# Designing a binder for Homeodomain-only protein

Target, Homeodomain-only protein: MSAETASGPTEDQVEILEYNFNKVDKHPDSTTLCLIAAEAGLSEEETQKWFKQRLAKWRRSEGLPSECRSVTD

Starting minibinder: SAQVREDLRKLRTTLAYVQDRIERAEARPDHPPSALRIRRALGIAQMGYDTYMRLLRARGISRAQRRELIALYRIRRRHRRALRRMLRAAQ

All structures and binding outcomes here are computed, and none has been tested experimentally.

## 1. R66→M

Binder R66, in helix 4, has no steady target contact. Does R66→M damage binding relative to the starting design, our first template?

It does; predicted binding suffers badly. M66 makes no steady contact either, but salt bridges vanish from binder R24 to target E15 and from binder R37 to target D12. Any effect is presumably indirect.

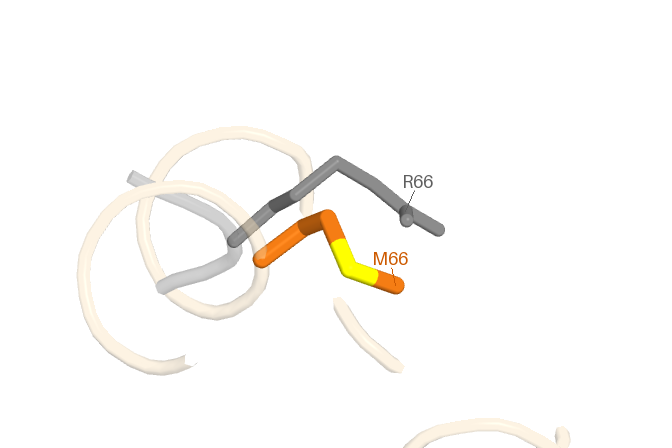
R66→M, with no target residue near enough to draw; close-ups show old side chains gray, new ones orange and target residues blue. Throughout, dashed lines are the polar contacts of just the one model drawn; some don't hold up in repeat predictions, and the text doesn't count them.

## 2. Q19→L

Binder Q19, in helix 1, also lacks steady contact. Should Q19→L bind worse than the template?

Yes, far worse in the prediction. L19 likewise stays off the target, so the contacts offer no explanation.

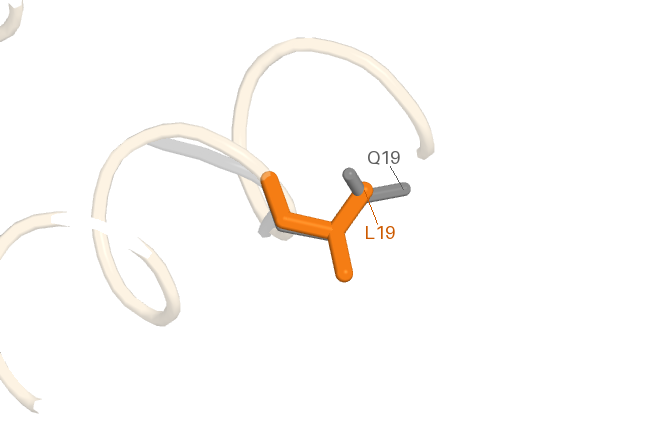
Q19→L, with no target residue within drawing range.

## 3. R21→M/R40→K/I44→Y

In binder helix 1, R21 packs against target Y19 and E39, hydrogen-bonds to N20 and salt-bridges to E39. In helix 2, R40 touches target E39 and hydrogen-bonds to the A40 backbone, while I44 rests on A38 and E39. Would R21→M/R40→K/I44→Y compromise the binder's hold?

Yes, severely, by prediction, and no reliable pose emerges. Lost charge, shorter reach or added bulk around target E39 could each be responsible.

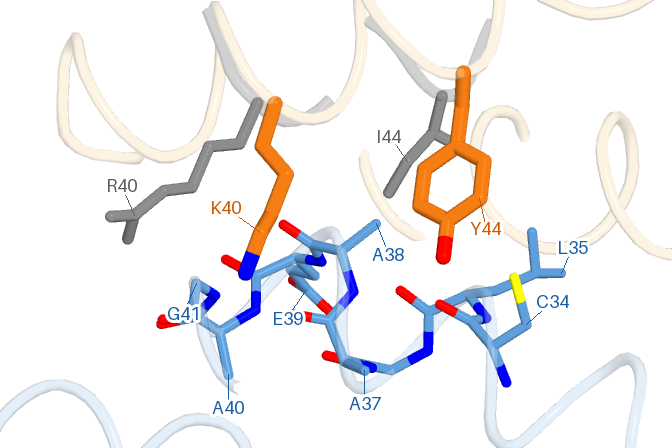
R40→K and I44→Y laid onto the template's pose, near target A38, E39, A40 and G41.

## 4. K10→L/T14→I/D20→Y

Along binder helix 1, K10 leans on target T31, T14 lies against L35, and D20 hydrogen-bonds to Y19. Assess whether K10→L/T14→I/D20→Y damages binding.

It does; predicted binding falls sharply, and the binder cannot be placed with confidence. These greasier replacements may fit poorly, but their effects cannot be separated.

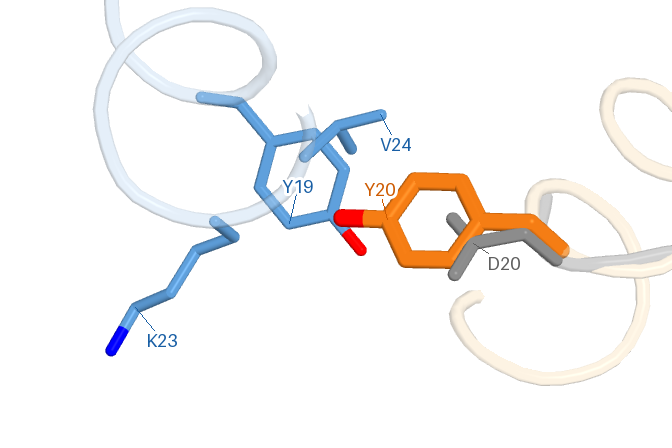
D20→Y laid onto the template's pose, beside target Y19, K23 and V24.

## 5. T13→K

Binder T13, in helix 1, packs against target T31. Should T13→K bind worse than the template?

Yes, it is expected to bind worse. K13 keeps the contact with target T31, salt-bridges to D29 and hydrogen-bonds to T32, and binder R40 gains target G41. However, binder K10 loses target T31. The long lysine may displace its neighbor, offsetting the new bonds.

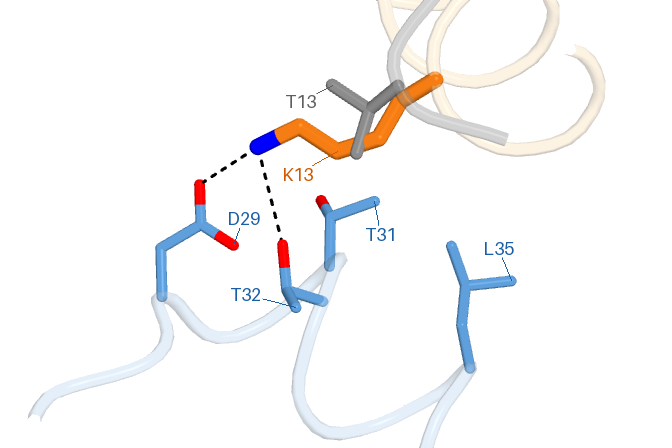
T13→K among target D29, T31, T32 and L35.

## 6. Q19→L/R21→W/L36→E

Binder Q19 and helix 2's L36 have no steady contacts, while R21 engages target Y19, N20 and E39. Would Q19→L/R21→W/L36→E loosen the hold?

Unlikely; the hold is predicted to tighten, and this design becomes the template. W21 packs against and hydrogen-bonds to target E39. Binder L19 and E36 make no steady contact, and R24 loses its salt bridge to target E15.

Tryptophan's broad ring and NH donor may suit the glutamate, but no design isolates that change. Since Q19→L fares poorly alone, context evidently matters.

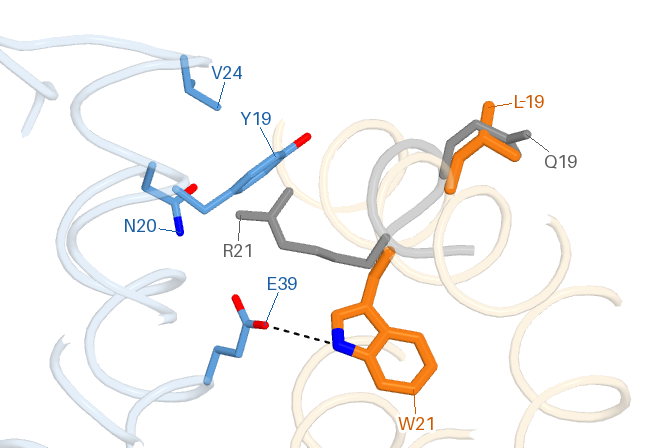
R21→W and Q19→L, with target Y19, N20, V24 and E39.

## 7. R24→W

Binder R24, in helix 1, packs against and hydrogen-bonds to target Y19. Assess whether R24→W damages binding.

It does; modelled binding is much weaker. W24 keeps the packing but loses the hydrogen bond, suggesting that a flexible donor serves better here than a rigid ring.

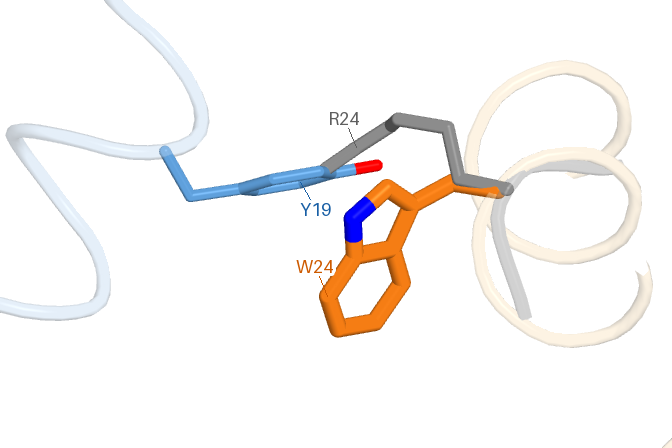
R24→W beside target Y19, with the old binder laid onto the new pose.

## 8. Y17→I

Binder Y17, in helix 1, lies against target L35, I36 and E39 and hydrogen-bonds to E39. Should Y17→I bind worse than the template?

Yes, far worse by prediction, with no dependable pose. Isoleucine probably cannot span the ring's hydrophobic patch, and it has no hydroxyl to offer the glutamate.

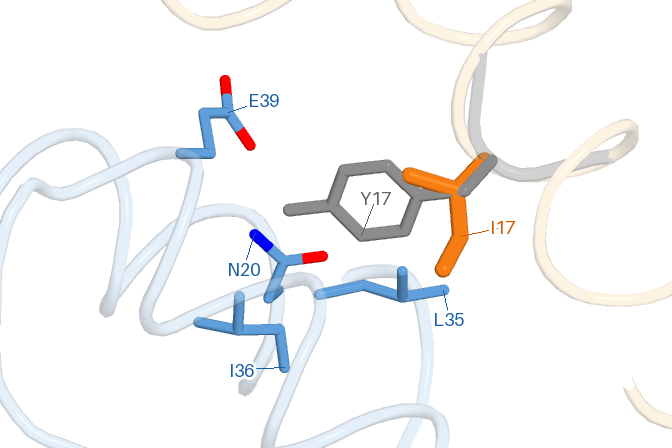
Y17→I laid onto the template's pose, facing target N20, L35, I36 and E39.

## 9. M47→V

Binder M47, in a loop, only grazes target L35 and A38. Would M47→V compromise the hold?

Yes, the predicted hold weakens. V47 has no steady contact, so methionine's length probably lets it reach a useful hydrophobic edge.

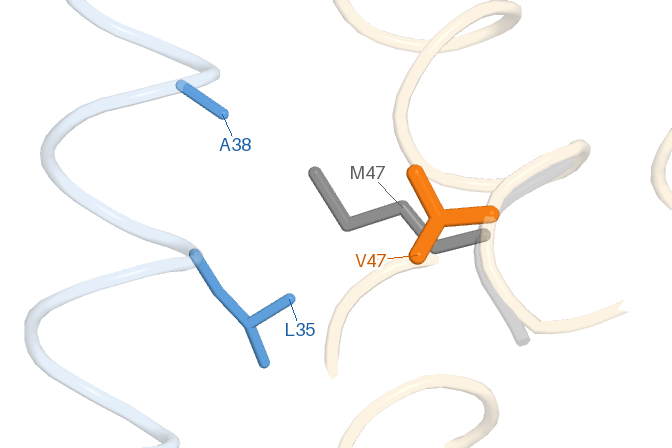
M47→V near target L35 and A38.

## 10. R24→Y/R40→L/I44→L

Binder R24 hydrogen-bonds to target Y19, R40 packs against E39 and G41, and I44 meets A38 and E39. Assess whether R24→Y/R40→L/I44→L damages binding.

It does; predicted binding drops steeply and the pose is uncertain. Removing arginines that face an acidic surface is a plausible cause, though this design cannot apportion blame.

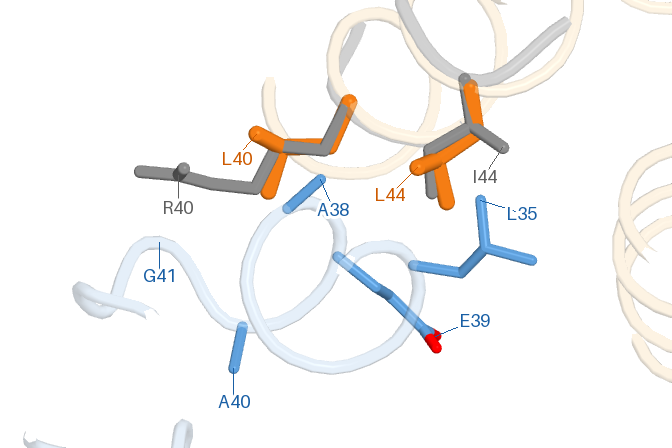
R40→L and I44→L laid onto the template's pose, by target L35 and A38 through G41.

## 11. W21→F/D30→G/T51→V

Binder W21 packs against and hydrogen-bonds to target E39; D30, in a loop, and T51, in helix 3, lack steady contacts. Should W21→F/D30→G/T51→V bind worse than the template?

Yes, it is predicted to be far worse, without a trustworthy pose. Phenylalanine lacks tryptophan's donor, although the other changes could also disturb the fold.

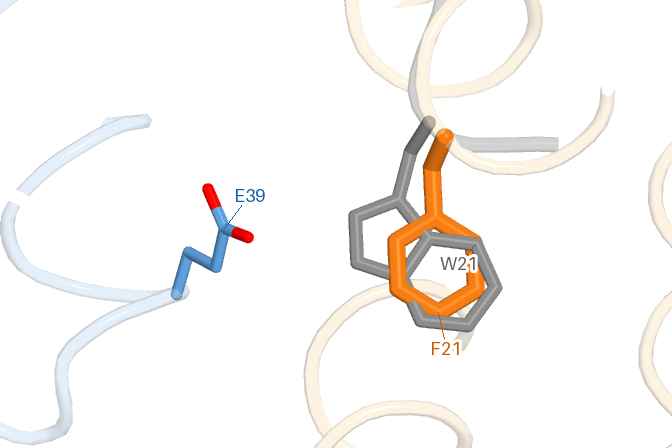
W21→F laid onto the template's pose, next to target E39.

## 12. Y17→H/H31→K/R66→L

Binder Y17 covers target L35, I36 and E39, while loop residue H31 and helix 4's R66 have no steady contacts. Would Y17→H/H31→K/R66→L compromise the hold?

Yes, the computed hold is far weaker and the placement unreliable. Histidine's smaller, more polar ring may suit the patch poorly, but its partners confound the result, especially as replacing R66 also hurts in design 1.

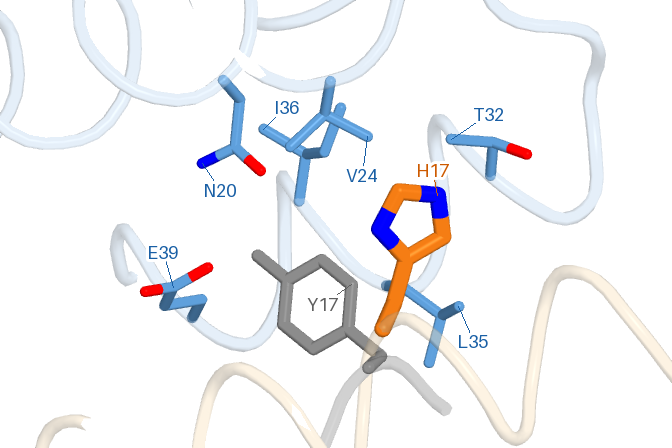
Y17→H with target N20, L35, I36 and E39.

## 13. R9→K/Y17→F/R37→G

Binder R9, in helix 1, salt-bridges to target D29, and helix 2's R37 to D12 and E15. Binder Y17 packs against target L35, I36 and E39 and hydrogen-bonds to E39. Assess whether R9→K/Y17→F/R37→G damages binding.

It does; predicted binding suffers greatly. K9 and G37 make no steady contact, and F17 keeps the packing without the hydrogen bond. Binder W21 also loses its hydrogen bond to target E39, and R40 its packing there. The combined loss of polar contacts is the likely cause.

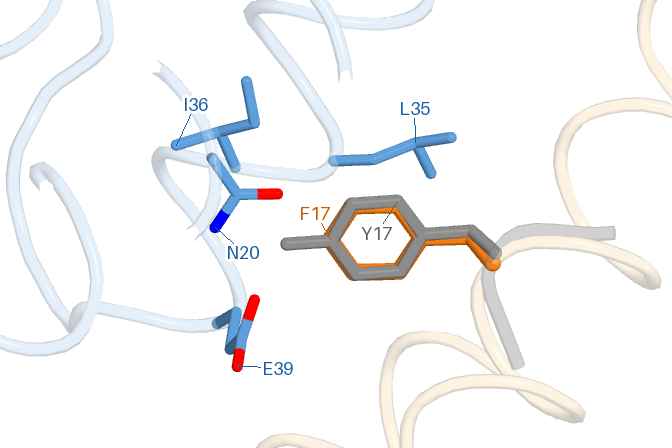
Y17→F against target N20, L35, I36 and E39.

## 14. M86→F

Binder M86, in helix 4, has no steady target contact. Should M86→F bind worse than the template?

No, it is predicted to bind better, and it becomes the template. F86 also stays clear of the target, so contacts do not explain the gain; firmer packing within the binder is one possibility.

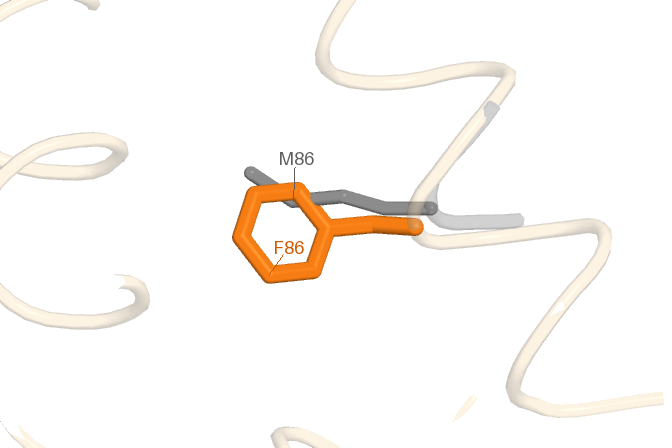
M86→F, with no target residue close enough to show.

## 15. R40→L

Binder R40 lies along target E39, A40 and G41 and hydrogen-bonds to the A40 backbone. Would R40→L compromise the hold?

Yes, severely in the prediction, leaving no credible pose. Leucine is shorter and cannot donate that hydrogen bond, which probably matters at this target helix's end, where backbone carbonyls tend to be exposed.

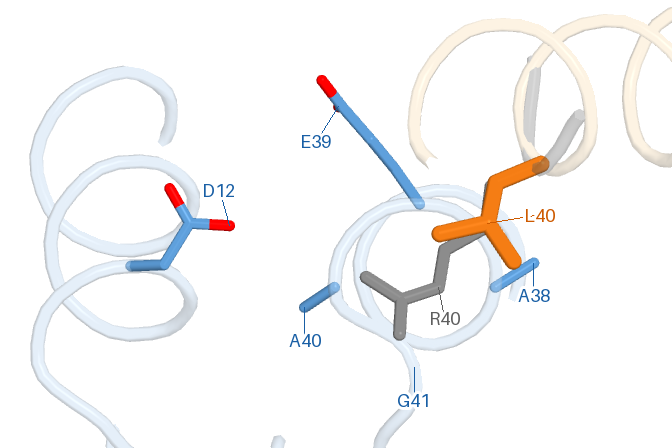
R40→L near target D12 and A38 through G41.

## 16. Y17→L

Binder Y17 now hydrogen-bonds to target N20 and E39 while covering L35, I36 and E39. Assess whether Y17→L damages binding.

It does; expected binding is far poorer and the pose unresolved. As with isoleucine, hydrophobicity alone seems unable to replace a ring bearing a hydroxyl.

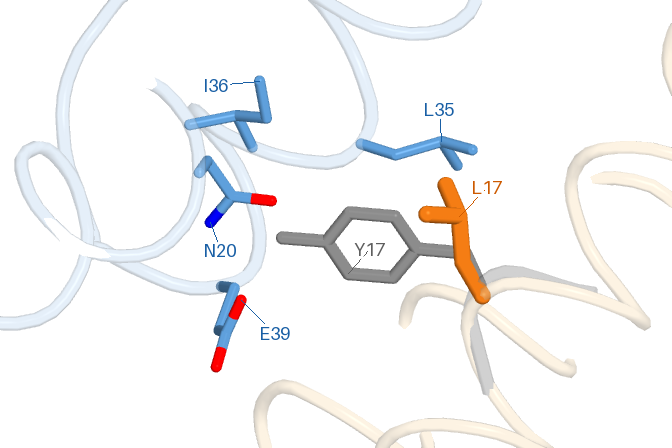
Y17→L laid onto the template's pose, facing target N20, L35, I36 and E39.

## 17. I44→L

Binder I44 rests on target A38 and E39. Should I44→L bind worse than the template?

No, predicted binding is about the same, and the template keeps I44. L44 retains both contacts and adds target L35, while binder Y17 gains packing with target N20. Either aliphatic shape appears to fit, which points to the arginine replacements as design 10's problem.

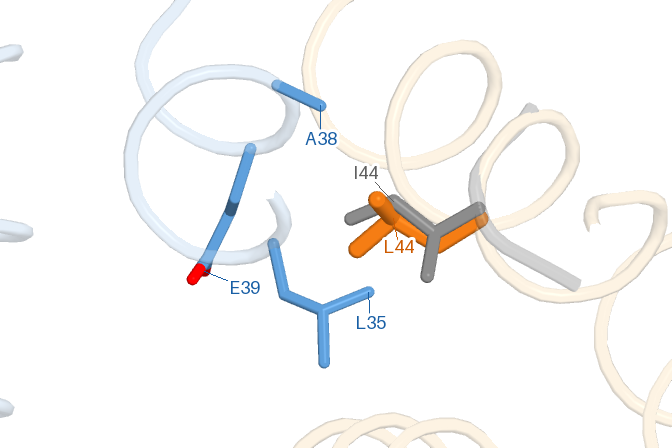
I44→L beside target L35, A38 and E39.

## What the target wants

The best is design 14, carrying Q19→L/R21→W/L36→E/M86→F. It has a confidently modelled interface and is predicted to bind far better than the start.

Final sequence: SAQVREDLRKLRTTLAYVLDWIERAEARPDHPPSAERIRRALGIAQMGYDTYMRLLRARGISRAQRRELIALYRIRRRHRRALRRFLRAAQ

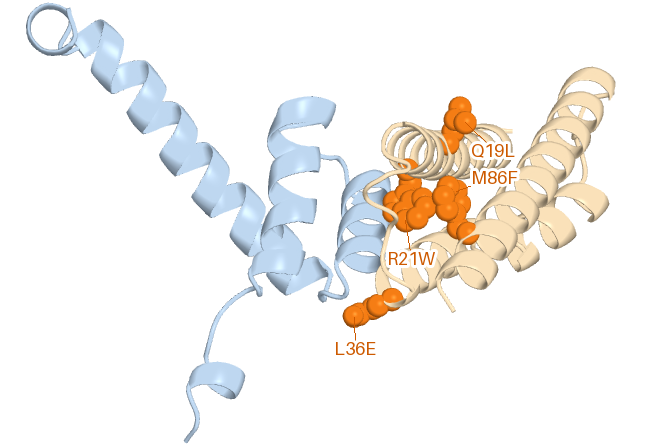
The final complex, with the target pale blue, the binder pale orange and changed side chains as orange spheres.

The predictions favor a hydrophobic center ringed by hydrogen-bond donors. Binder position 17 needs tyrosine, whose ring covers target L35 and I36 while its hydroxyl reaches N20 and E39. Binder W21 also bonds to target E39, though its individual benefit is unproven. Around target L35 and A38, the models accept isoleucine or leucine at binder position 44 and prefer methionine to valine at 47.

At the rim, the predictions favor arginine at binder position 40, for the target's A40 backbone, and at 24, for target Y19 and E39. Binder R9 and R37 pair with target D29 and E15, but are only ever replaced together. Near target T31, threonine does better than lysine at binder position 13.

The predictions disfavor aliphatic replacements for binder Y17 or R40 and tryptophan in place of R24. They also warn against judging by contacts alone: added bonds need not help, and binder positions 19, 66 and 86 shift the outcome without steadily touching the target.